# Fitting a minibinder to a bacterial MazG protein

The surface this binder covers is built from helices and the loops between them. Leucines and aromatic side chains give it an oily patch, one loop offers exposed backbone for hydrogen bonding, and charged residues lie alongside. It belongs to a bacterial protein of the MazG nucleotide pyrophosphohydrolase family.

Target sequence: MNIHPDWDSSQLEESLQEISTTVWAIGKQCQGDSHCLLTLLRALECLHRDIREQLFEPSLPNTRNALSNLLREIEETGGWPYIERMRLQALLKKLAADEDPQKREQP

The starting design was a three-helix minibinder of 63 residues: MSFEEEFNKLLEEAEKLFDKKPDEYIIALIRMFIMAALAIPGTESGKKELKKFKEMIEELEKN

The predicted pose of the binder on its target:
Amino acid sequence: MNIHPDWDSSQLEESLQEISTTVWAIGKQCQGDSHCLLTLLRALECLHRDIREQLFEPSLPNTRNALSNLLREIEETGGWPYIERMRLQALLKKLAADEDPQKREQP
Amino acid sequence: MSFEEEFNKLLEEAEKLFDKKPDEYIIALIRMFIMAALAIPGTESGKKELKKFKEMIEELEKN
Repeated sequence: MNIHPDWDSSQLEESLQEISTTVWAIGKQCQGDSHCLLTLLRALECLHRDIREQLFEPSLPNTRNALSNLLREIEETGGWPYIERMRLQALLKKLAADEDPQKREQP
Repeated sequence: MSFEEEFNKLLEEAEKLFDKKPDEYIIALIRMFIMAALAIPGTESGKKELKKFKEMIEELEKN
């Protein structure tokens, strides 16, 4: 399954805002209660992990071209949530060079 | 060394392997670093993802 460009980012943003509002309200109900807040944080980490492992990992392409395009798109749309300074320029150049063998034939 | 520092060192090492290994290994390395880059640092799942990435690099460098 491919990501559809016509799935408009403001529809996703709207849904995520709704989720954030709900989660924040739950957190506020736990205000001052470290056990309650830790339970919430663990649930969020579990959801994040489940999406990453069960939905995101199977969605990853299996070709150099598609992976190169995905990496560029991530860099253009907000970067990486936990690696603030990731150095992808050299890696992306190597991915593009191998997918374009005509560049390798030039002297 | 922080999670980010270790991740970036591993990415640099993986980059050096791109000219030396078949595409199937390069694709696997890229998939592994993506999974590690999206894991929450300091969690057990984050440590596992970074460890998988590191171990594959070491295996491919070993000879």

All structures and binding outcomes here were computed, and none was measured. Each trial applied its swaps to the running best. Swapped residues always belong to the binder, and the partners they touch belong to the target.

## 1. Glu15Ile/Leu38Phe

Glu15, in the binder's first helix, touched the target's Ala90 and Lys94. Leu38, in the second, sat against Phe56, Trp80 and Pro81. Swapping in isoleucine and phenylalanine gave a predicted gain, and this design became the running best.

Ile15 added Leu91 to its neighbors, and Phe38 reached Ile74. Both probably buried more oily surface, though their contributions could not be separated.

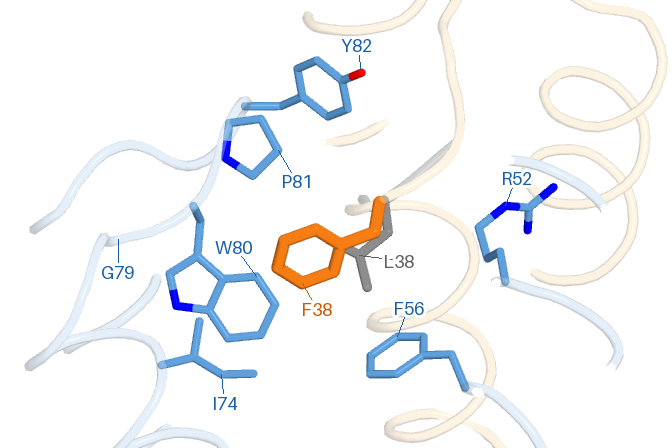
Leu38Phe, with the old side chain in gray, the new in orange, and target residues including Phe56, Ile74 and Trp80 in blue. Throughout, dashed lines are the polar contacts of just the one model drawn; the discussion ignores those that don't recur across predictions.

## 2. Glu12Tyr/Arg31Val

Glu12, in the first helix, formed a salt bridge with the target's Arg87. Arg31, in the second, hydrogen-bonded to Asn62 and the backbone of Glu57, Leu60 and Pro61. Predicted affinity was lower with these swaps.

Tyr12 found no lasting partner, and Val31 kept only Leu67. Valine's side chain cannot hydrogen-bond, so lost polar contacts at either position could explain the drop.

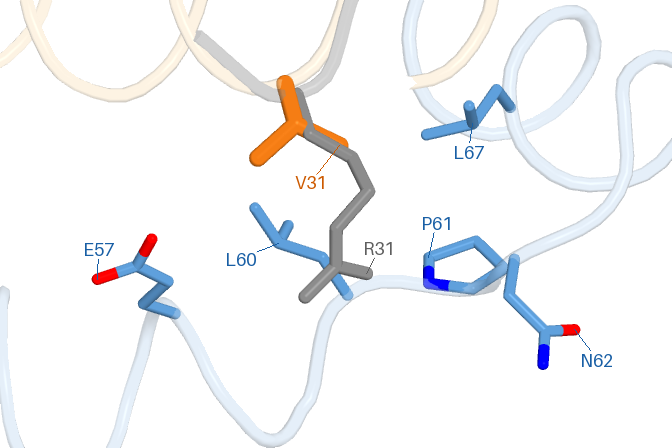
Arg31Val beside the target's Glu57, Leu60, Pro61 and Asn62.

## 3. Ile34Met/Met35Glu

In the second helix, Ile34 nestled among the target's Phe56, Leu60, Leu71 and Trp80, while Met35 lay across Arg52, Glu53, Glu57 and Leu60. The variant came out far behind in the prediction.

It had no reliable placement from which to read contacts. Glu35 may have been repelled by the target's glutamates, or methionine may have fitted the hydrophobic cluster poorly.

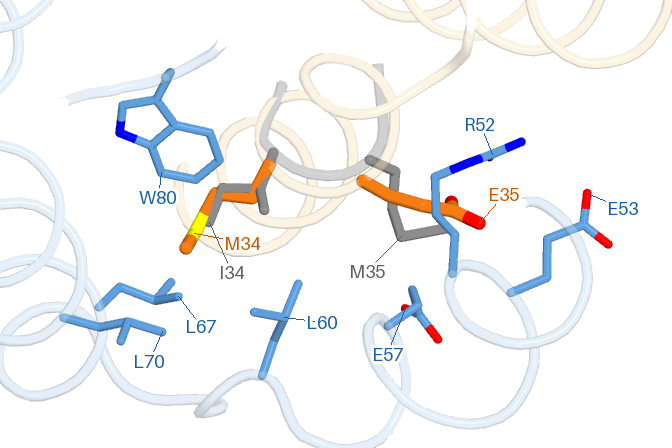
Ile34Met/Met35Glu with the target's Arg52, Glu53, Glu57 and Trp80.

## 4. Ile27Asn/Phe38Tyr

Ile27, early in the second helix, touched the target's Asn62, Thr63, Arg64 and Leu67. Phe38 met Phe56, Ile74, Trp80 and Pro81. Making both more polar produced a large predicted loss.

Asn27 hydrogen-bonded to Arg64 but left Asn62 and Thr63. Tyr38 bonded to His48 and the Gly79 backbone but lost Ile74. The new hydrogen bonds apparently did not repay the lost packing and the cost of stripping water from polar groups.

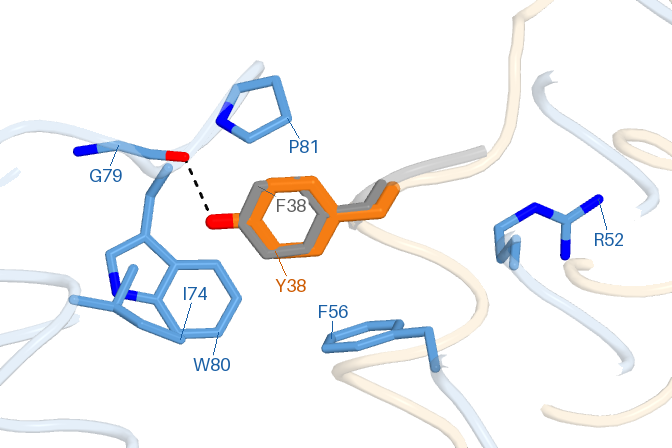
Phe38Tyr among the target's Phe56, Ile74, Gly79 and Trp80.

## 5. Phe33Leu/Met35Val

Phe33, in the second helix, rested on the target's Leu71, Trp80, Ile83 and Leu91, and Met35 stretched from Arg52 to Leu60. The smaller pair scored below the running best.

Leu33 only grazed Ile83 and Leu91, and Val35 retained just Arg52 and Glu57. The binder's Glu49 also lost its salt bridge to Arg52. Both replacements seemed short of reach.

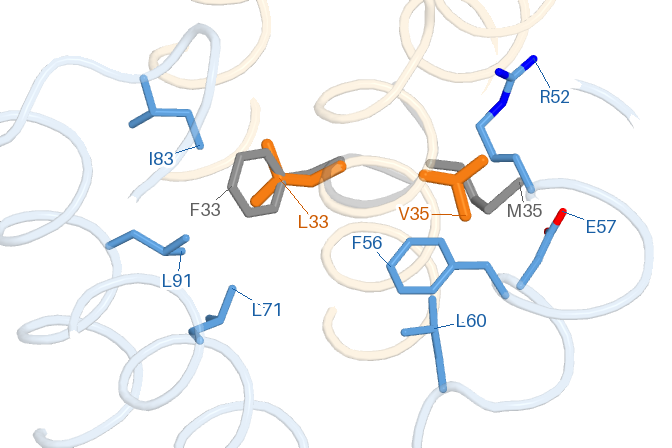
Phe33Leu/Met35Val with the target's Arg52, Glu57, Ile83 and Leu91.

## 6. Glu12Trp/Met35Ile

Glu12 paired with the target's Arg87, and Met35 both leaned on Arg52 and made a backbone hydrogen bond to it. Replacing them was computed to be strongly unfavorable.

Trp12 lay against Arg87 with no charge to offer. Ile35 kept Glu57 and Leu60 but lost Arg52 and Glu53, suggesting that a branched side chain follows this surface less easily than flexible methionine.

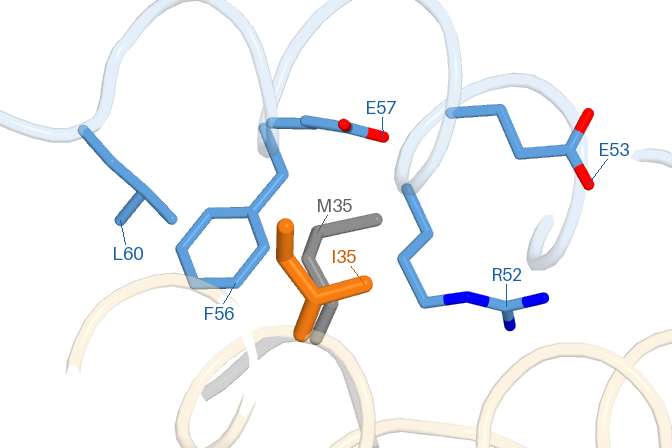
Met35Ile beside the target's Arg52, Glu53, Glu57 and Leu60.

## 7. Arg31Tyr/Phe38Leu

Arg31 held the target's Glu57-to-Asn62 stretch, and Phe38 extended to Ile74. With tyrosine at 31 and the original leucine at 38, predicted affinity was much lower.

Tyr31 preserved hydrogen bonds to the Leu60 and Pro61 backbone, but not to Glu57 or Asn62. Leu38 touched Arg52 but gave up Ile74. A hydroxyl probably replaces only part of arginine's network, although the smaller residue at 38 may share the blame.

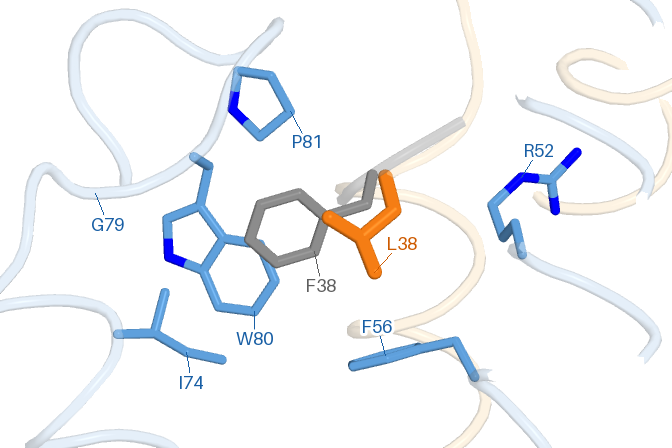
Phe38Leu among the target's Arg52, Phe56, Ile74 and Trp80.

## 8. Leu11Phe/Phe18Glu

In the first helix, Leu11 brushed the target's Ile83, Arg87 and Leu91, while Phe18 covered Leu91, Lys94 and Leu95. This pair of swaps scored far below the running best.

The modelled binding arrangement was too uncertain to interpret. A charge beside the target's leucines is one plausible cause, and crowding by the new ring is another.

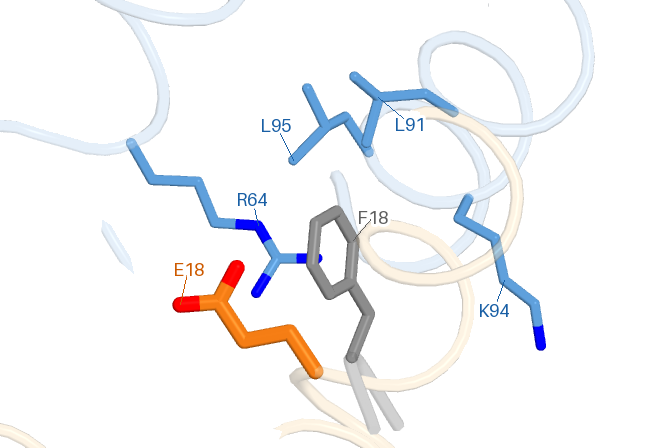
Phe18Glu, laid onto the earlier design's pose, near the target's Leu91, Lys94 and Leu95.

## 9. Phe18Ile/Lys21Tyr

Phe18 lay on the target's Leu91, Lys94 and Leu95, while Lys21, in the following loop, had no consistent partner. The variant came out ahead in the prediction, and both swaps were carried forward.

Ile18 kept the same neighbors, so a ring seemed unnecessary there. Tyr21 made no stable contact either. The binder's Leu11 and Ile15 gained packing against Arg87, perhaps because the first helix settled more closely.

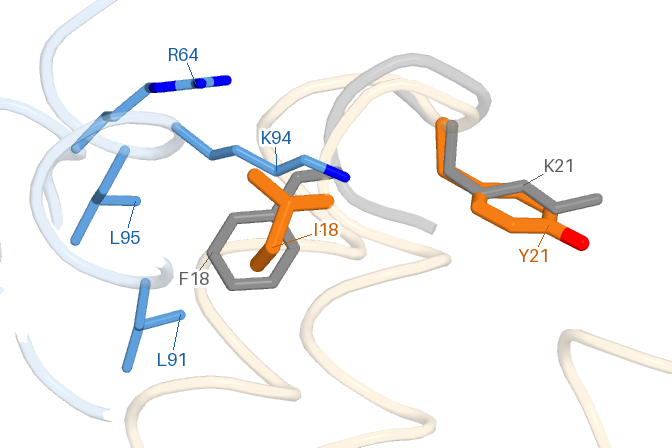
Phe18Ile/Lys21Tyr with the target's Arg64, Leu91, Lys94 and Leu95.

## 10. Ile34Ala/Met35Asp

Ile34 contacted the target's Phe56, Leu60, Leu71 and Trp80, and Met35 touched Arg52, Phe56, Glu57 and Leu60. The swaps brought a large predicted loss.

Ala34 no longer reached Phe56 or Leu71. Asp35 formed a salt bridge with Arg52 but lost Phe56 and Leu60. Charge pairing appeared to be poor compensation for that much hydrophobic contact.

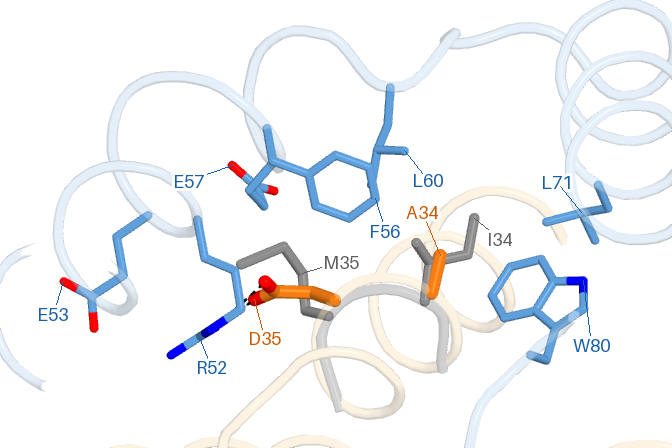
Ile34Ala/Met35Asp with the target's Arg52, Phe56, Leu60 and Leu71.

## 11. Ile30Asp/Glu49Trp

Ile30, in the second helix, pressed against the target's Leu67 and Leu91. Glu49, in the third, made a salt bridge with Arg52. Changing both was computed to be highly unfavorable.

No dependable bound structure emerged. Aspartate would likely be costly to bury among leucines, and tryptophan could not preserve the salt bridge.

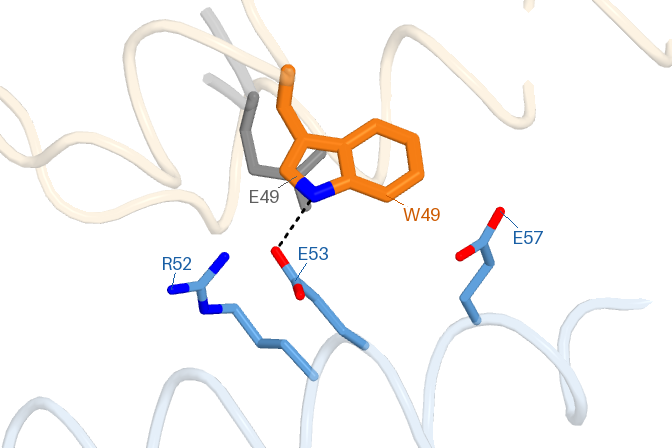
Glu49Trp near the target's Arg52, Glu53 and Glu57.

## 12. Phe7Leu/Ile27Val

Phe7, in the first helix, touched the target's Tyr82 and Ile83, and Ile27 sat against Asn62, Thr63, Arg64 and Leu67. Predicted affinity was higher with the smaller pair, which became the running best.

Leu7 kept only Ile83, while Val27 retained all its neighbors. The binder's Asn8 gained a hydrogen bond to the target's Glu84 backbone and contact with Arg87. Removing the ring may have let it approach, but neither swap was tried alone.

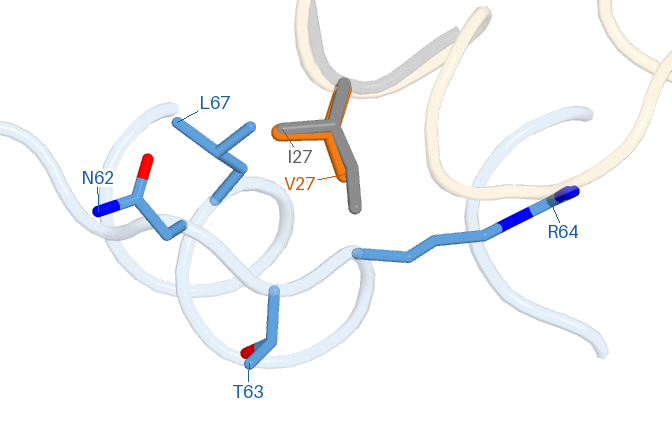
Ile27Val against the target's Asn62, Thr63, Arg64 and Leu67.

## 13. Glu4Arg/Gly46Lys

Glu4, near the binder's N-terminus, rested on the target's Tyr82, and Gly46, in the third helix, skimmed Arg52. The more positive variant came out behind in the prediction.

Arg4 still touched Tyr82, and Lys46 found no regular partner. The binder's Lys48 gained a salt bridge to Glu53, but its Ser45 lost hold of Arg49 and Arg52. Extra bulk or positive charge near those target arginines may have disturbed the fit.

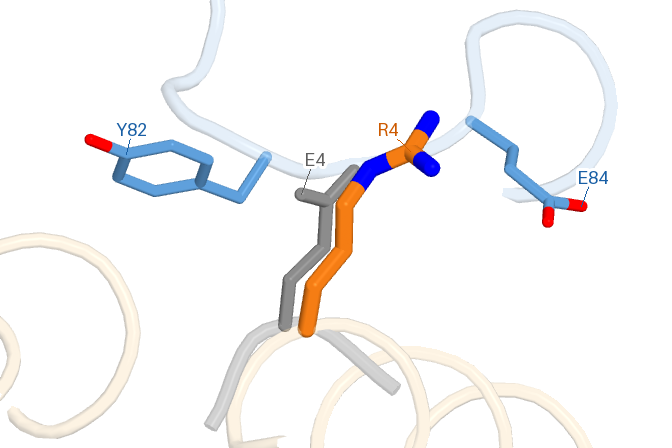
Glu4Arg beside the target's Tyr82 and Glu84.

## 14. Glu12Arg/Ile18Thr

Glu12 balanced the charge of the target's Arg87, while Ile18 covered Leu91, Lys94 and Leu95. The result of swapping them was a predicted loss.

Arg12 put a positive charge beside Arg87, and Thr18 touched only Lys94. Repulsion and the uncovered leucines could both have contributed.

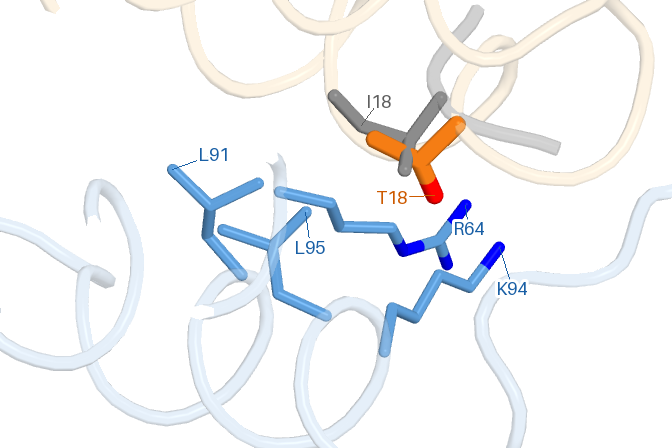
Ile18Thr near the target's Leu91, Lys94 and Leu95.

## 15. Ile18Ala/Arg31Val

Ile18 met the target's Leu91, Lys94 and Leu95, and Arg31 bonded along the Glu57-to-Asn62 stretch. With both shortened, the design scored far below the running best.

Ala18 lost both leucines. Val31 touched Leu60 and Leu67 without hydrogen bonding. The binder's Ile30 and Phe33 also came off Leu91, suggesting that the loosening spread beyond the swapped sites.

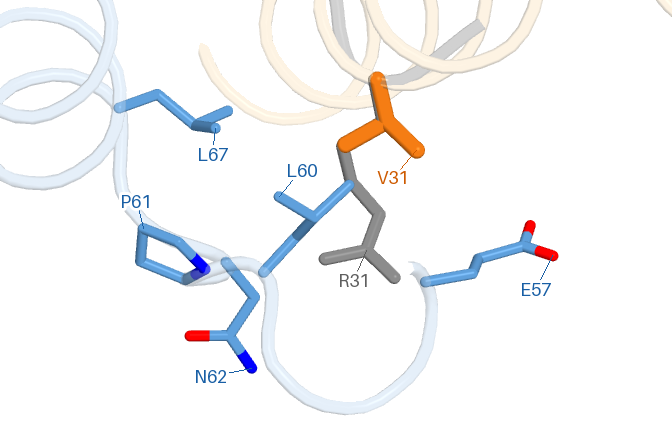
Arg31Val with the target's Leu60, Pro61, Asn62 and Leu67.

## 16. Asp23Ser/Ile30Gly

Asp23, early in the second helix, formed a salt bridge with the target's Arg64, and Ile30 contacted Leu67, Leu71 and Leu91. Predicted affinity was far lower after these swaps.

Ser23 still touched Arg64 but lacked the charge, and Gly30 scarcely reached Leu67. Glycine probably left a cavity and may also have weakened the helix.

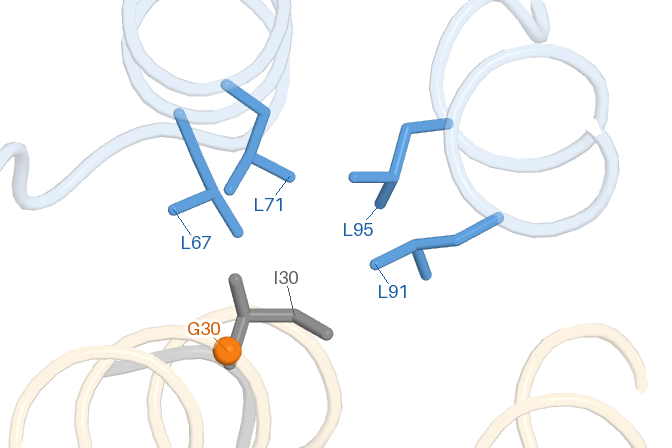
Ile30Gly among the target's Leu67, Leu71, Leu91 and Leu95.

## 17. Leu7Val/Arg31Gly

Leu7 leaned on the target's Ile83, while Arg31 combined its hydrogen bonds with packing against Leu60 and Leu67. These swaps were computed to be unfavorable.

Val7 shifted to Tyr82, and Gly31 kept only a faint contact with Leu60. Losing arginine's network is the likelier cause, though valine's effect was not isolated.

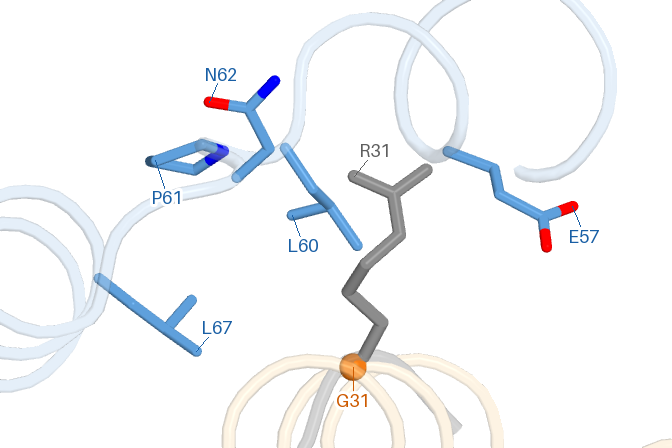
Arg31Gly beside the target's Glu57, Leu60, Pro61 and Asn62.

## The overall best

The design from trial 12 finished far ahead of the start in the prediction, with a confidently modelled interface. It carried Phe7Leu/Glu15Ile/Phe18Ile/Lys21Tyr/Ile27Val/Leu38Phe.

Final sequence: MSFEEELNKLLEEAIKLIDKYPDEYIVALIRMFIMAAFAIPGTESGKKELKKFKEMIEELEKN

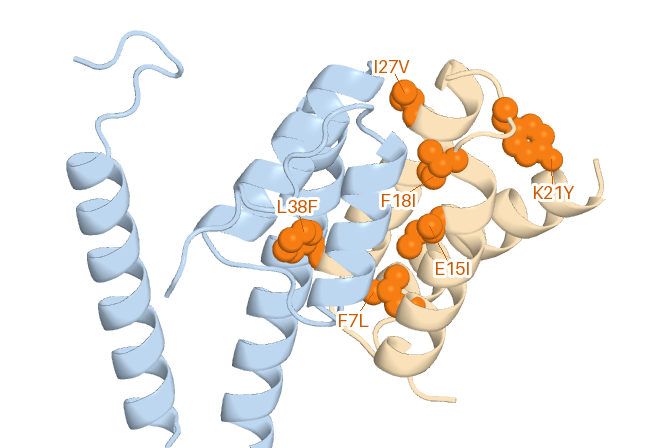
The final complex, with the target in pale blue, the binder in pale orange, and side chains that differ from the start as orange spheres.

## What this target wants from a binder

Every swap came paired with another, so preferences at single positions are inferences. The predictions favor a well-filled hydrophobic face on the binder's second helix: Ile30, Phe33, Ile34 and Phe38 against the target's leucines, Phe56 and Trp80, with flexible Met35 alongside. Designs that shrank these residues or made them polar all fell behind, even when they gained hydrogen bonds or salt bridges.

Around that core, the predictions favor moderate aliphatic side chains: leucine at binder position 7, isoleucine at 15 and 18, and valine at 27. Modest trimming was accepted here, whereas variants with a polar residue at 18 or 27, or alanine at 18, fared worse.

They also favor keeping the binder's Arg31, which hydrogen-bonds to exposed target backbone, and its Glu12, which pairs with the target's Arg87. The evidence for the salt bridges from binder Asp23 and Glu49 is thinner. The changes to avoid are hollowing out the core, placing charges against the target's leucines, and giving up those polar anchors.